A tyrosine on one of the target's helices, touched by all three binding loops (CDRs) of the starting nanobody, is the landmark of this site on a bacterial Sel1 repeat family protein.

Target sequence: MILADYIAGEEANQRGDRQTAFQEFYAAAQKGDGRAYGKLGSMYLYGLGTKKDYHQAYIWFHMGYLTGERESERFRDAASSMMNRKEYLKAVDAAEIQRVKLNLGTEPPQQMPPKPNR

Starting binder: DVQLVESGGGSVQAGGSLRLSCAASGKLSPNAVHGWFRQAPGKEREGVAAGLDAFNMLYYADSVKGRFTVSLDNAENTVYLQMNSLKPEDTALYYCAANYHGINNLDDPDNYDYWGQGTQVTVSS

This is the structural model for those sequences.
């Protein structure tokens, strides 16, 4: 069950075991547990339990964005600002591949309050 | 350049509460990792709490779990440490710190680039 990987990641994170937390959140994210997307993105962005990797951070924050995680868009954009244009375009292509693998939609769900019309 | 300024320290009896604030001047990157550290006289500086509130990627030292809570106010560029059920062993100079470069160990002070001057917390029995 994908639930066990996420829970194990949370427990490892709480005790400061960043390498185990990364491995468990990575496994959960690969299995489509959306709760892990922003956490995995953060671990890549800051190098928590893994080497810092803005390309991977962009991908996983984008997955979080697509599931409606409010902060993931802001952190995805922060990751993109650390990349030159060639790197950014590669990350965009890789994120589309990951989106398809996870069977995610192309836009966040409309579960948040609607923005005012203009 | 970023400056960090702690406030909210003081003297309190055991069982009491204090809330520390860490205000950042200048422009903070959304990539910043924030930490709280403390140093008692004659001891090494130790990590108390650190991480990113936005994704619940928070670390707490075992000695403060359940009593201390970190939160971040992005609009005010301020990090808070709520300290409840204080004990005499919590007496220390408390520091706010920040890192912009990535970090494997949130409780290691050598990984933080920016530091406040510290605020004294004294807990009497």
């Amino acid at each position: 069950m994908i639930l066990a990987d996420y829970i194990a990641g949370e427990e490892a994170n709480q005790r400061g075991d960043r390498q185990t937390a990364f491995q468990e959140f990575y496994a959960a994210a690969q299995k489509g547990d959306g709760r892990a997307y922003g956490k995995l993105g953060s671990m890549y962005l800051y190098g928590l339990g893994t080497k810092k990797d803005y390309h991977q951070a962009y991908i996983w924050f984008h997955m979080g964005y697509l599931t409606g995680e409010r902060e993931s868009e802001r952190f995805r954009d922060a990751a993109s600002s650390m990349m030159n244009r060639k790197e950014y375009l590669k990350a965009v292509d890789a994120a589309e591949i990951q989106r398809v693998k996870l069977n995610l939609g192309t836009e966040p769900p409309q579960q948040m309050p609607p923005k005012p019309n203009r | 350049d970023v400056q960090l300024v702690e406030s909210g320290g003081g003297s309190v009896q055991a069982g009491g509460s204090l809330r520390l604030s860490c205000a950042a001047s200048g422009k903070l990157s959304p990539n910043a990792v924030h930490g709280w550290f403390r140093q008692a006289p004659g001891k090494e500086r130790e990590g108390v709490a650190a991480g990113l509130d936005a994704f619940n990627m928070l670390y707490y030292a075992d000695s403060v779990k359940g009593r201390f809570t970190v939160s971040l106010d992005n609009a005010e560029n301020t990090v808070y440490l709520q300290m409840n059920s204080l004990k005499p062993e919590d007496t220390a100079l408390y520091y706010c710190a920040a890192n912009y470069h990535g970090i494997n160990n949130l409780d290691d002070p050598d990984n933080y680039d920016y530091w406040g001057q510290g605020t004294q917390v004294t807990v009497s029995s």

All structures and outcomes here come from computation, not from experiment. Residues are numbered sequentially along each chain rather than by an antibody scheme, and every substitution is in the binder.

## Design 1

Binder Leu52 in CDR2 rests against target Tyr46, and binder Ile103 in CDR3 hydrogen-bonds to that tyrosine, backbone to backbone. If the p.Leu52Tyr + p.Ile103Leu variant were made, would it lose grip on the target?

Prediction: Yes, its modelled grip loosens. No reliable pose emerges to show which substitution is responsible, and the starting design stays.

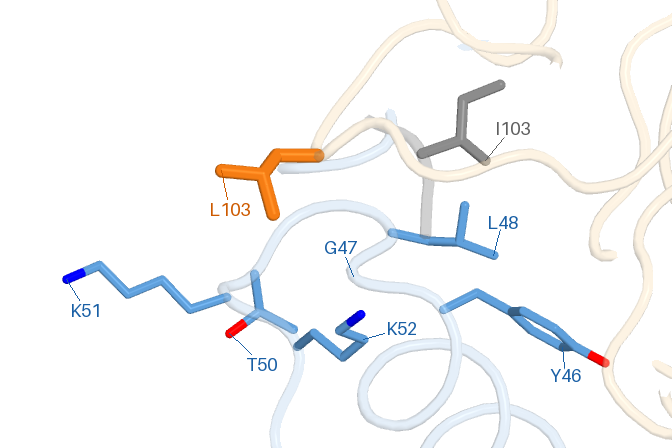
p.Ile103Leu is laid onto the earlier pose near target Tyr46 and Gly47, with the old side chain gray, the new one orange and target residues blue. The close-ups each come from a single predicted structure, whose polar contacts are dashed; some don't hold up in repeat predictions, and the text doesn't count them.

## Design 2

Binder Asn31 in CDR1 also touches target Tyr46. Would the binder bind better or worse after p.Asn31Asp?

Prediction: Better, and the substitution is carried forward. Asp31 forms a salt bridge with target Lys52, hydrogen-bonds to target Tyr54 and touches target Leu45. The carboxylate plausibly suits these charged and polar partners, though new hydrogen bonds elsewhere, to target Glu10 and Gly47, may also help.

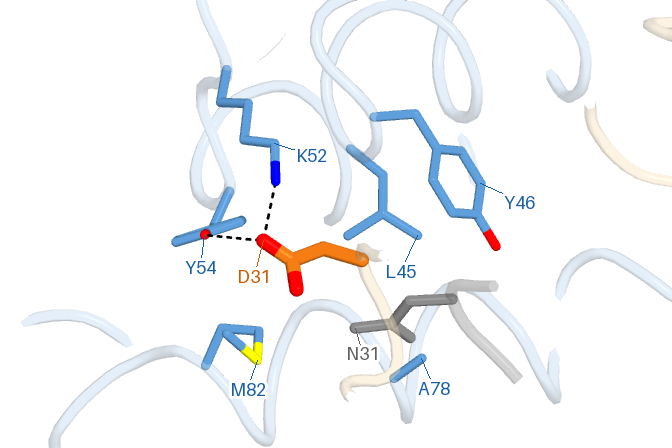
p.Asn31Asp is shown with target Leu45, Tyr46, Lys52 and Tyr54.

## Design 3

Binder Asp31 pairs with target Lys52, while binder Met57 in CDR2 lies against target Asn13, Lys39 and Met43. Is the effect of p.Asp31Trp + p.Met57Gln on affinity enhancing, neutral or detrimental?

Prediction: Strongly detrimental, so both are dropped. The pose is uncertain. Losing the salt bridge, adding a bulky ring or putting a polar amide beside target Met43 could each contribute.

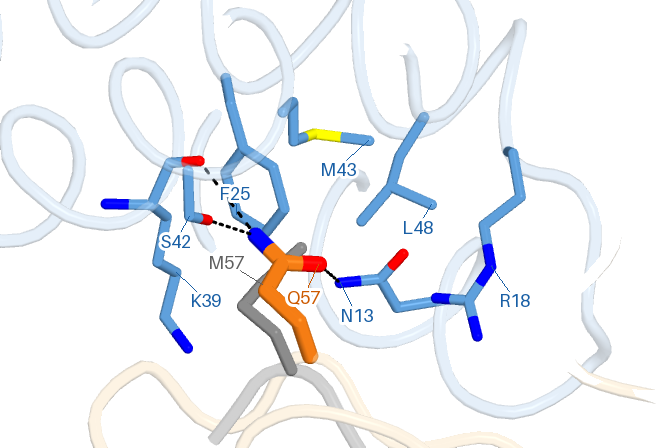
p.Met57Gln is shown with target Asn13, Lys39 and Met43.

## Design 4

Binder Tyr59 in CDR2 grazes target Arg18, and binder Leu106 in CDR3 contacts target Arg18 and Leu48. Compared with the best design so far, does p.Tyr59Lys + p.Leu106Ala improve binding?

Prediction: No, expected binding declines sharply, and neither is kept. No trustworthy pose results. Lysine may repel target Arg18, and alanine may leave target Leu48 uncovered.

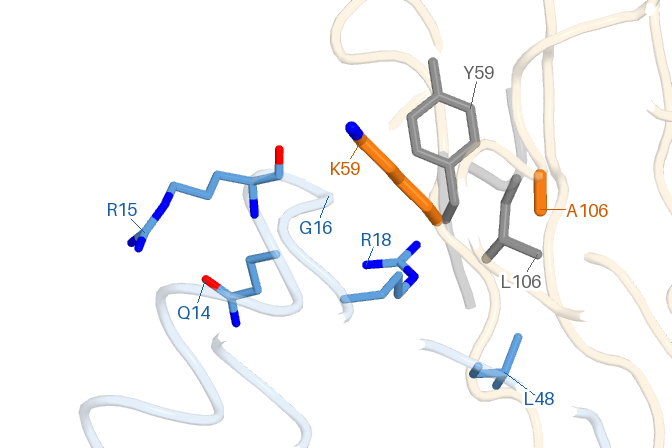
p.Tyr59Lys + p.Leu106Ala is laid onto the earlier pose near target Arg18 and Leu48.

## Design 5

Binder Gly102 in CDR3 only brushes target Tyr46, Gly47 and Lys52. If the budget covers only variants that improve binding, does p.Gly102Arg qualify?

Prediction: It doesn't; computed binding goes down. Arginine finds no lasting partner, and the binder shifts, gaining some contacts but separating its Val33 from target Tyr46 and its Ala54 from target Phe75. Those losses may explain the decline.

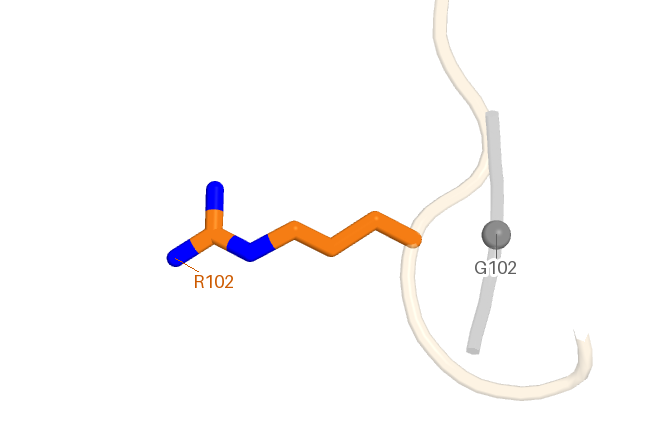
p.Gly102Arg is shown with the old binder laid onto the new pose and no target residue close enough to draw.

## Design 6

Binder Phe55 in CDR2 sits in a pocket that includes target Gly38, Lys39, Phe61 and Phe75. Binder Ile103 hydrogen-bonds to the backbone of target Gly47, and binder Leu106 meets target Arg18 and Leu48. Were the binder to carry p.Phe55Leu + p.Ile103Phe + p.Leu106Ile, how would it fare?

Prediction: Likely far worse than the best design so far, with no dependable pose. Leucine may underfill the pocket, but its effect cannot be separated from the others.

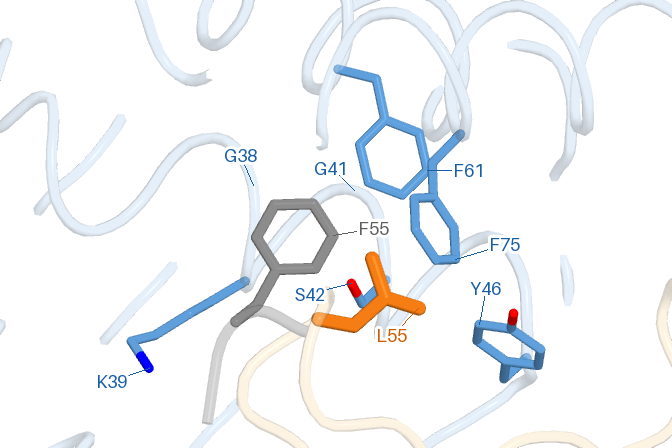
p.Phe55Leu is laid onto the earlier pose among target Gly38, Lys39, Phe61 and Phe75.

## Design 7

Binder Ser29 in CDR1 skims target Met82, and binder Leu106 leans on target Arg18 and Leu48. Would a p.Ser29Leu + p.Leu106Ile variant lose its grip?

Prediction: No, its modelled grip stays about the same, and the pair is not adopted. Leu29 makes no consistent contact, and Ile106 just reaches target Leu48. This tolerance suggests that design 6 suffers mainly from its other substitutions.

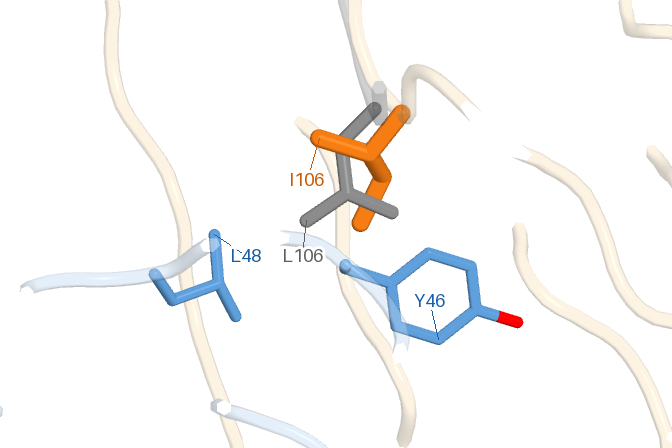
p.Leu106Ile is shown near target Tyr46 and Leu48, with the old binder laid onto the new pose.

## Design 8

Binder Met57 contacts target Asn13, Lys39 and Met43. Would binding be better or worse after p.Met57Ile?

Prediction: Neither, it should be similar, so methionine stays. Ile57 settles against target Leu48 instead, apparently trading one nonpolar fit for another.

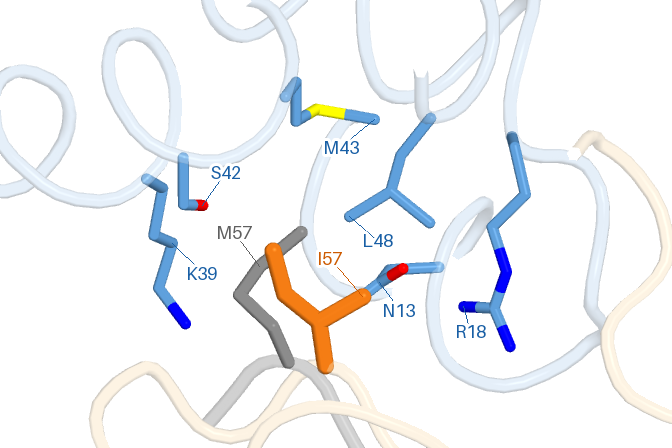
p.Met57Ile is shown with target Asn13, Lys39, Met43 and Leu48.

## Design 9

Binder Phe55 nestles against target Phe61 and Phe75, and binder Leu106 against target Arg18 and Leu48. Is p.Phe55His + p.Leu106Phe enhancing, neutral or detrimental for affinity?

Prediction: Detrimental, and both are discarded. The binder's placement is uncertain. A more polar histidine may suit the pocket poorly, or a ring at position 106 may crowd its neighbours.

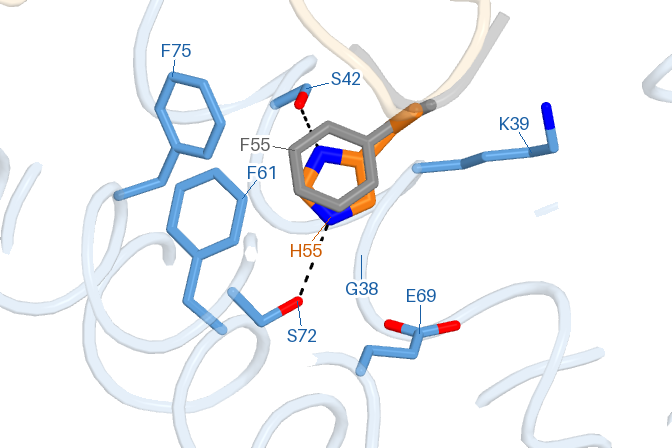
p.Phe55His is shown with target Lys39, Phe61 and Phe75.

## Design 10

Binder Asp31 bridges to target Lys52, binder Phe55 fills its pocket, and binder Ile103 bonds to target Gly47. With p.Asp31Phe + p.Phe55Leu + p.Ile103Tyr, how would the binder fare against the best design so far?

Prediction: Likely far worse, without a credible pose. As in design 6, a ring leaves position 55 and another arrives at 103. Either could be costly, as could the ring at 31.

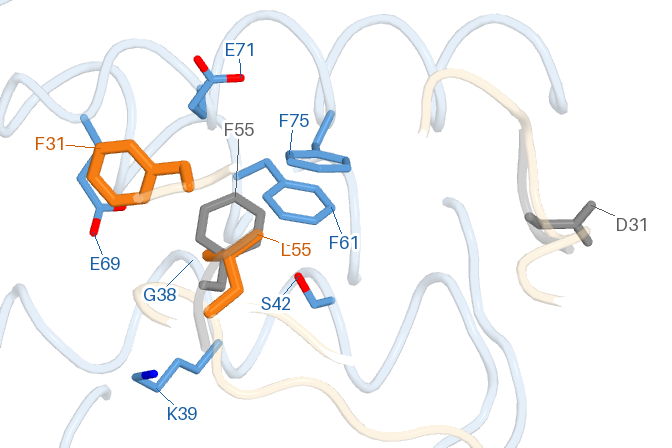
p.Asp31Phe + p.Phe55Leu is shown with target Lys39, Phe61, Glu71 and Phe75.

## Design 11

Binder Asp31 engages target Leu45, Lys52 and Tyr54. If p.Asp31Leu were made alone, would the binder lose grip?

Prediction: No, its computed grip is about the same, and aspartate stays. Leu31 lies against target Phe75 and Ala78, with a backbone hydrogen bond to target Tyr46. Nonpolar contact seems to compensate for the salt bridge, so charge is not essential here.

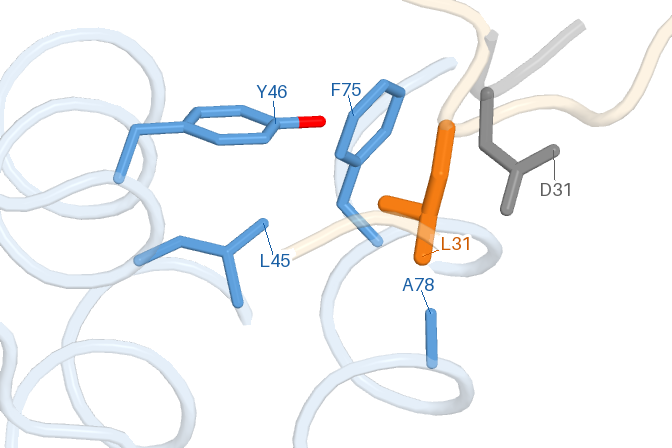
p.Asp31Leu is shown near target Tyr46, Phe75 and Ala78, with the old binder laid onto the new pose.

## Design 12

Binder Pro30 in CDR1 touches target Ala78 and Met82 and makes a backbone hydrogen bond to target Tyr46. Binder Phe55 occupies its pocket, and its neighbour Asn56 hydrogen-bonds to target Glu10. On a budget reserved for improvements, does p.Pro30Tyr + p.Phe55Lys + p.Asn56Trp qualify?

Prediction: It doesn't; expected binding falls steeply, and the pose is unresolved. Burying a lysine among the target's phenylalanines is one plausible cost, and the added rings may also clash.

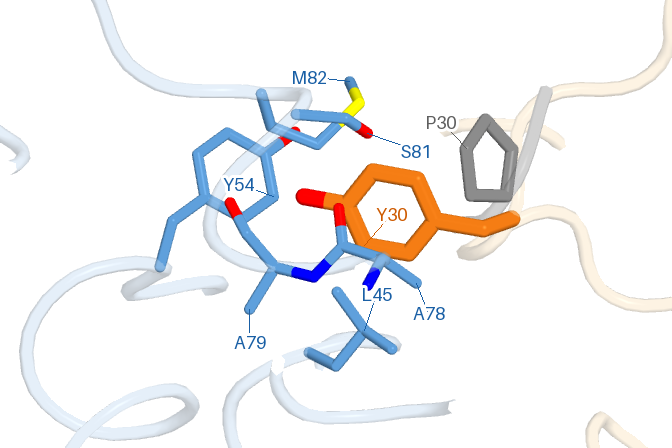
p.Pro30Tyr is laid onto the earlier pose near target Ala78, Ser81 and Met82.

## Design 13

In the binder's CDR3, Gly102 brushes target Tyr46, Gly47 and Lys52; binder Ile103 bonds to target Gly47; and binder Asn105 has no regular partner. Does p.Gly102Leu + p.Ile103Leu + p.Asn105Ser improve on the best design so far?

Prediction: Yes, modelled binding improves, and all three are carried forward. The pose shifts, bringing Leu102 onto target Phe75 and Ala78 and giving binder Asp31 a salt bridge with target Arg74. Leu103 only grazes target Tyr46, and Ser105 remains unengaged. Covering the nonpolar helix face probably helps, though no substitution is tested alone.

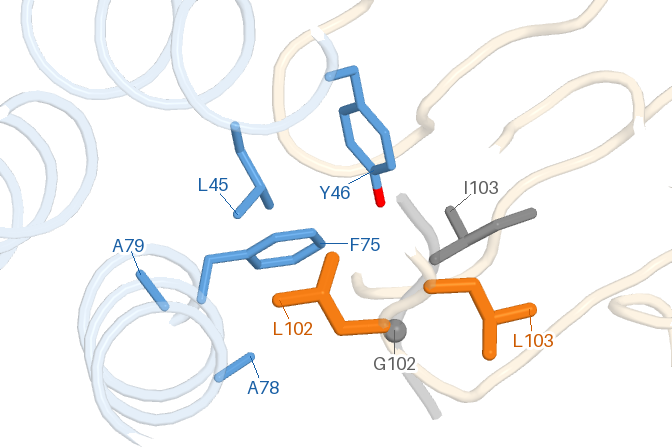
p.Gly102Leu + p.Ile103Leu is shown near target Tyr46, Phe75 and Ala78, with the old binder laid onto the new pose.

## Design 14

Binder Pro30 now rests on target Glu71, and binder Leu106 on target Tyr46. Were the binder to carry p.Pro30Ser + p.Leu106Met, how would it fare?

Prediction: Likely better than the best design so far, which it replaces. Ser30 hydrogen-bonds to target Glu71 and Arg74, while Met106 spans target Tyr46 and Leu48. The gain could come from a hydroxyl beside charged residues, a flexible nonpolar chain with longer reach, or both.

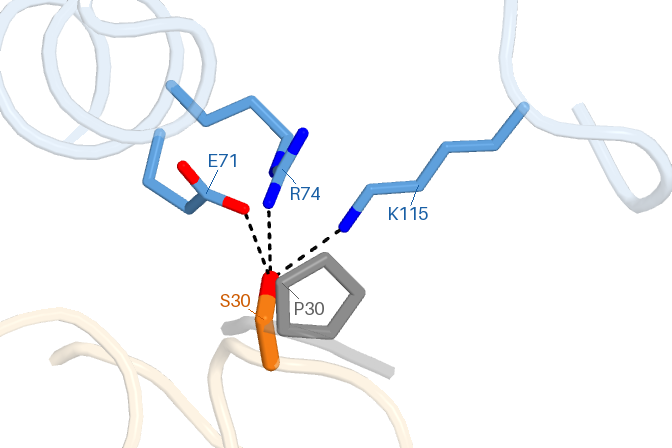
p.Pro30Ser is shown with target Glu71, Arg74 and Lys115.

## Design 15

Binder Met57 now lies among target Asn13, Phe25, Lys39, Met43 and Leu48. Binder Leu102 covers target Phe75 and Ala78, with a backbone hydrogen bond to target Tyr46. Would a p.Met57Trp + p.Leu102Phe variant lose grip?

Prediction: Yes, its computed grip loosens greatly, and both are dropped. Trp57 retains only target Met43 and Leu48. Phe102 touches target Tyr46 and Phe75 but loses the hydrogen bond and target Ala78. Rigid rings may fit one or both places less closely than flexible chains.

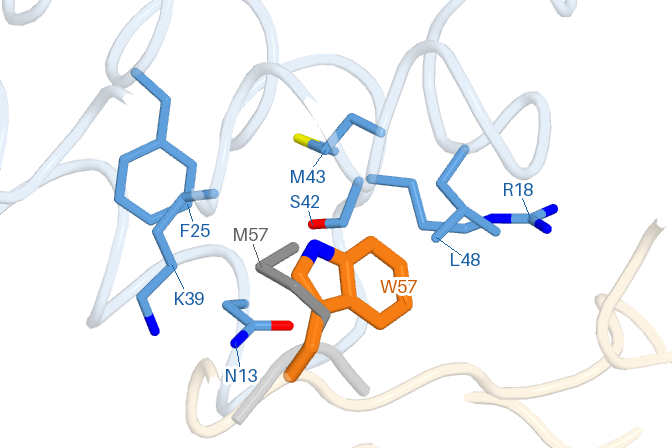
p.Met57Trp is shown with target Asn13, Phe25, Lys39, Met43 and Leu48.

## Design 16

Binder Asn104 in CDR3 makes only glancing contact with target Tyr46. Would the binder bind better or worse after p.Asn104Gly?

Prediction: Better, and it is kept. The Gly104 backbone and binder Ser105 both hydrogen-bond to target Lys52, and binder Val33 regains target Tyr46. Glycine's backbone freedom probably lets the loop turn toward the lysine.

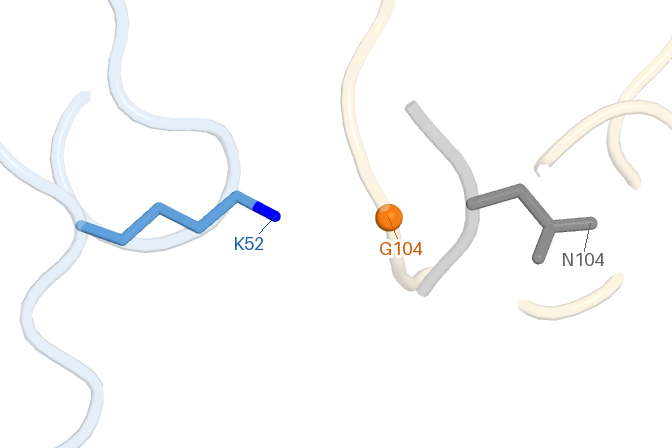
p.Asn104Gly is shown with target Lys52.

## What does this target want from a binder?

Design 16 is the best overall and is predicted to bind far better than the start. It carries p.Pro30Ser + p.Asn31Asp + p.Gly102Leu + p.Ile103Leu + p.Asn104Gly + p.Asn105Ser + p.Leu106Met.

Final binder: DVQLVESGGGSVQAGGSLRLSCAASGKLSSDAVHGWFRQAPGKEREGVAAGLDAFNMLYYADSVKGRFTVSLDNAENTVYLQMNSLKPEDTALYYCAANYHLLGSMDDPDNYDYWGQGTQVTVSS

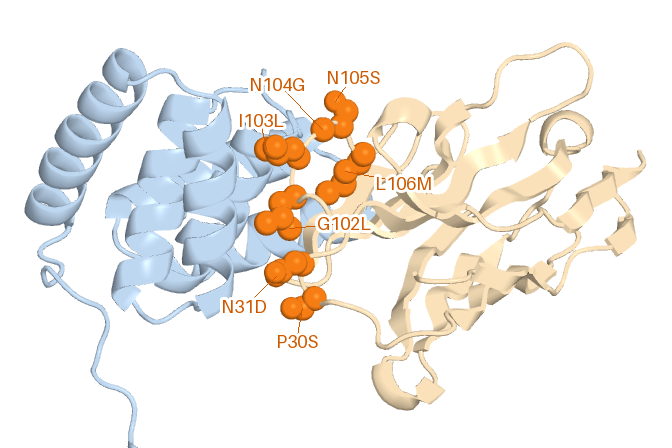
The final complex shows the target in pale blue and the binder in pale orange, with side chains that differ from the start as orange spheres.

The predictions favor a nonpolar core. Binder Phe55 fills the pocket by target Phe61 and Phe75, and binder Met57 lies by target Met43 and Leu48, with isoleucine tolerated in its place. Binder Val33, Leu52 and Met106 surround target Tyr46, while binder Leu102 and Leu103 cover target Phe75, Ala78 and Met82.

At the rim, they favor small or polar binder residues: Asp31 opposite target Arg74, Asn56 by target Glu10, and a flexible Gly104 with Ser105 by target Lys52. Leucine matches aspartate at binder position 31 in an earlier design. Binder Ser30 may help too, although its hydrogen bonds are not among the final design's main contacts.

The predictions disfavor arginine at binder position 102, replacing binder Phe55, and adding aromatic bulk at the interface. The last two warnings rest on combined substitutions, so they describe a consistent pattern without fixing the cost of any single change.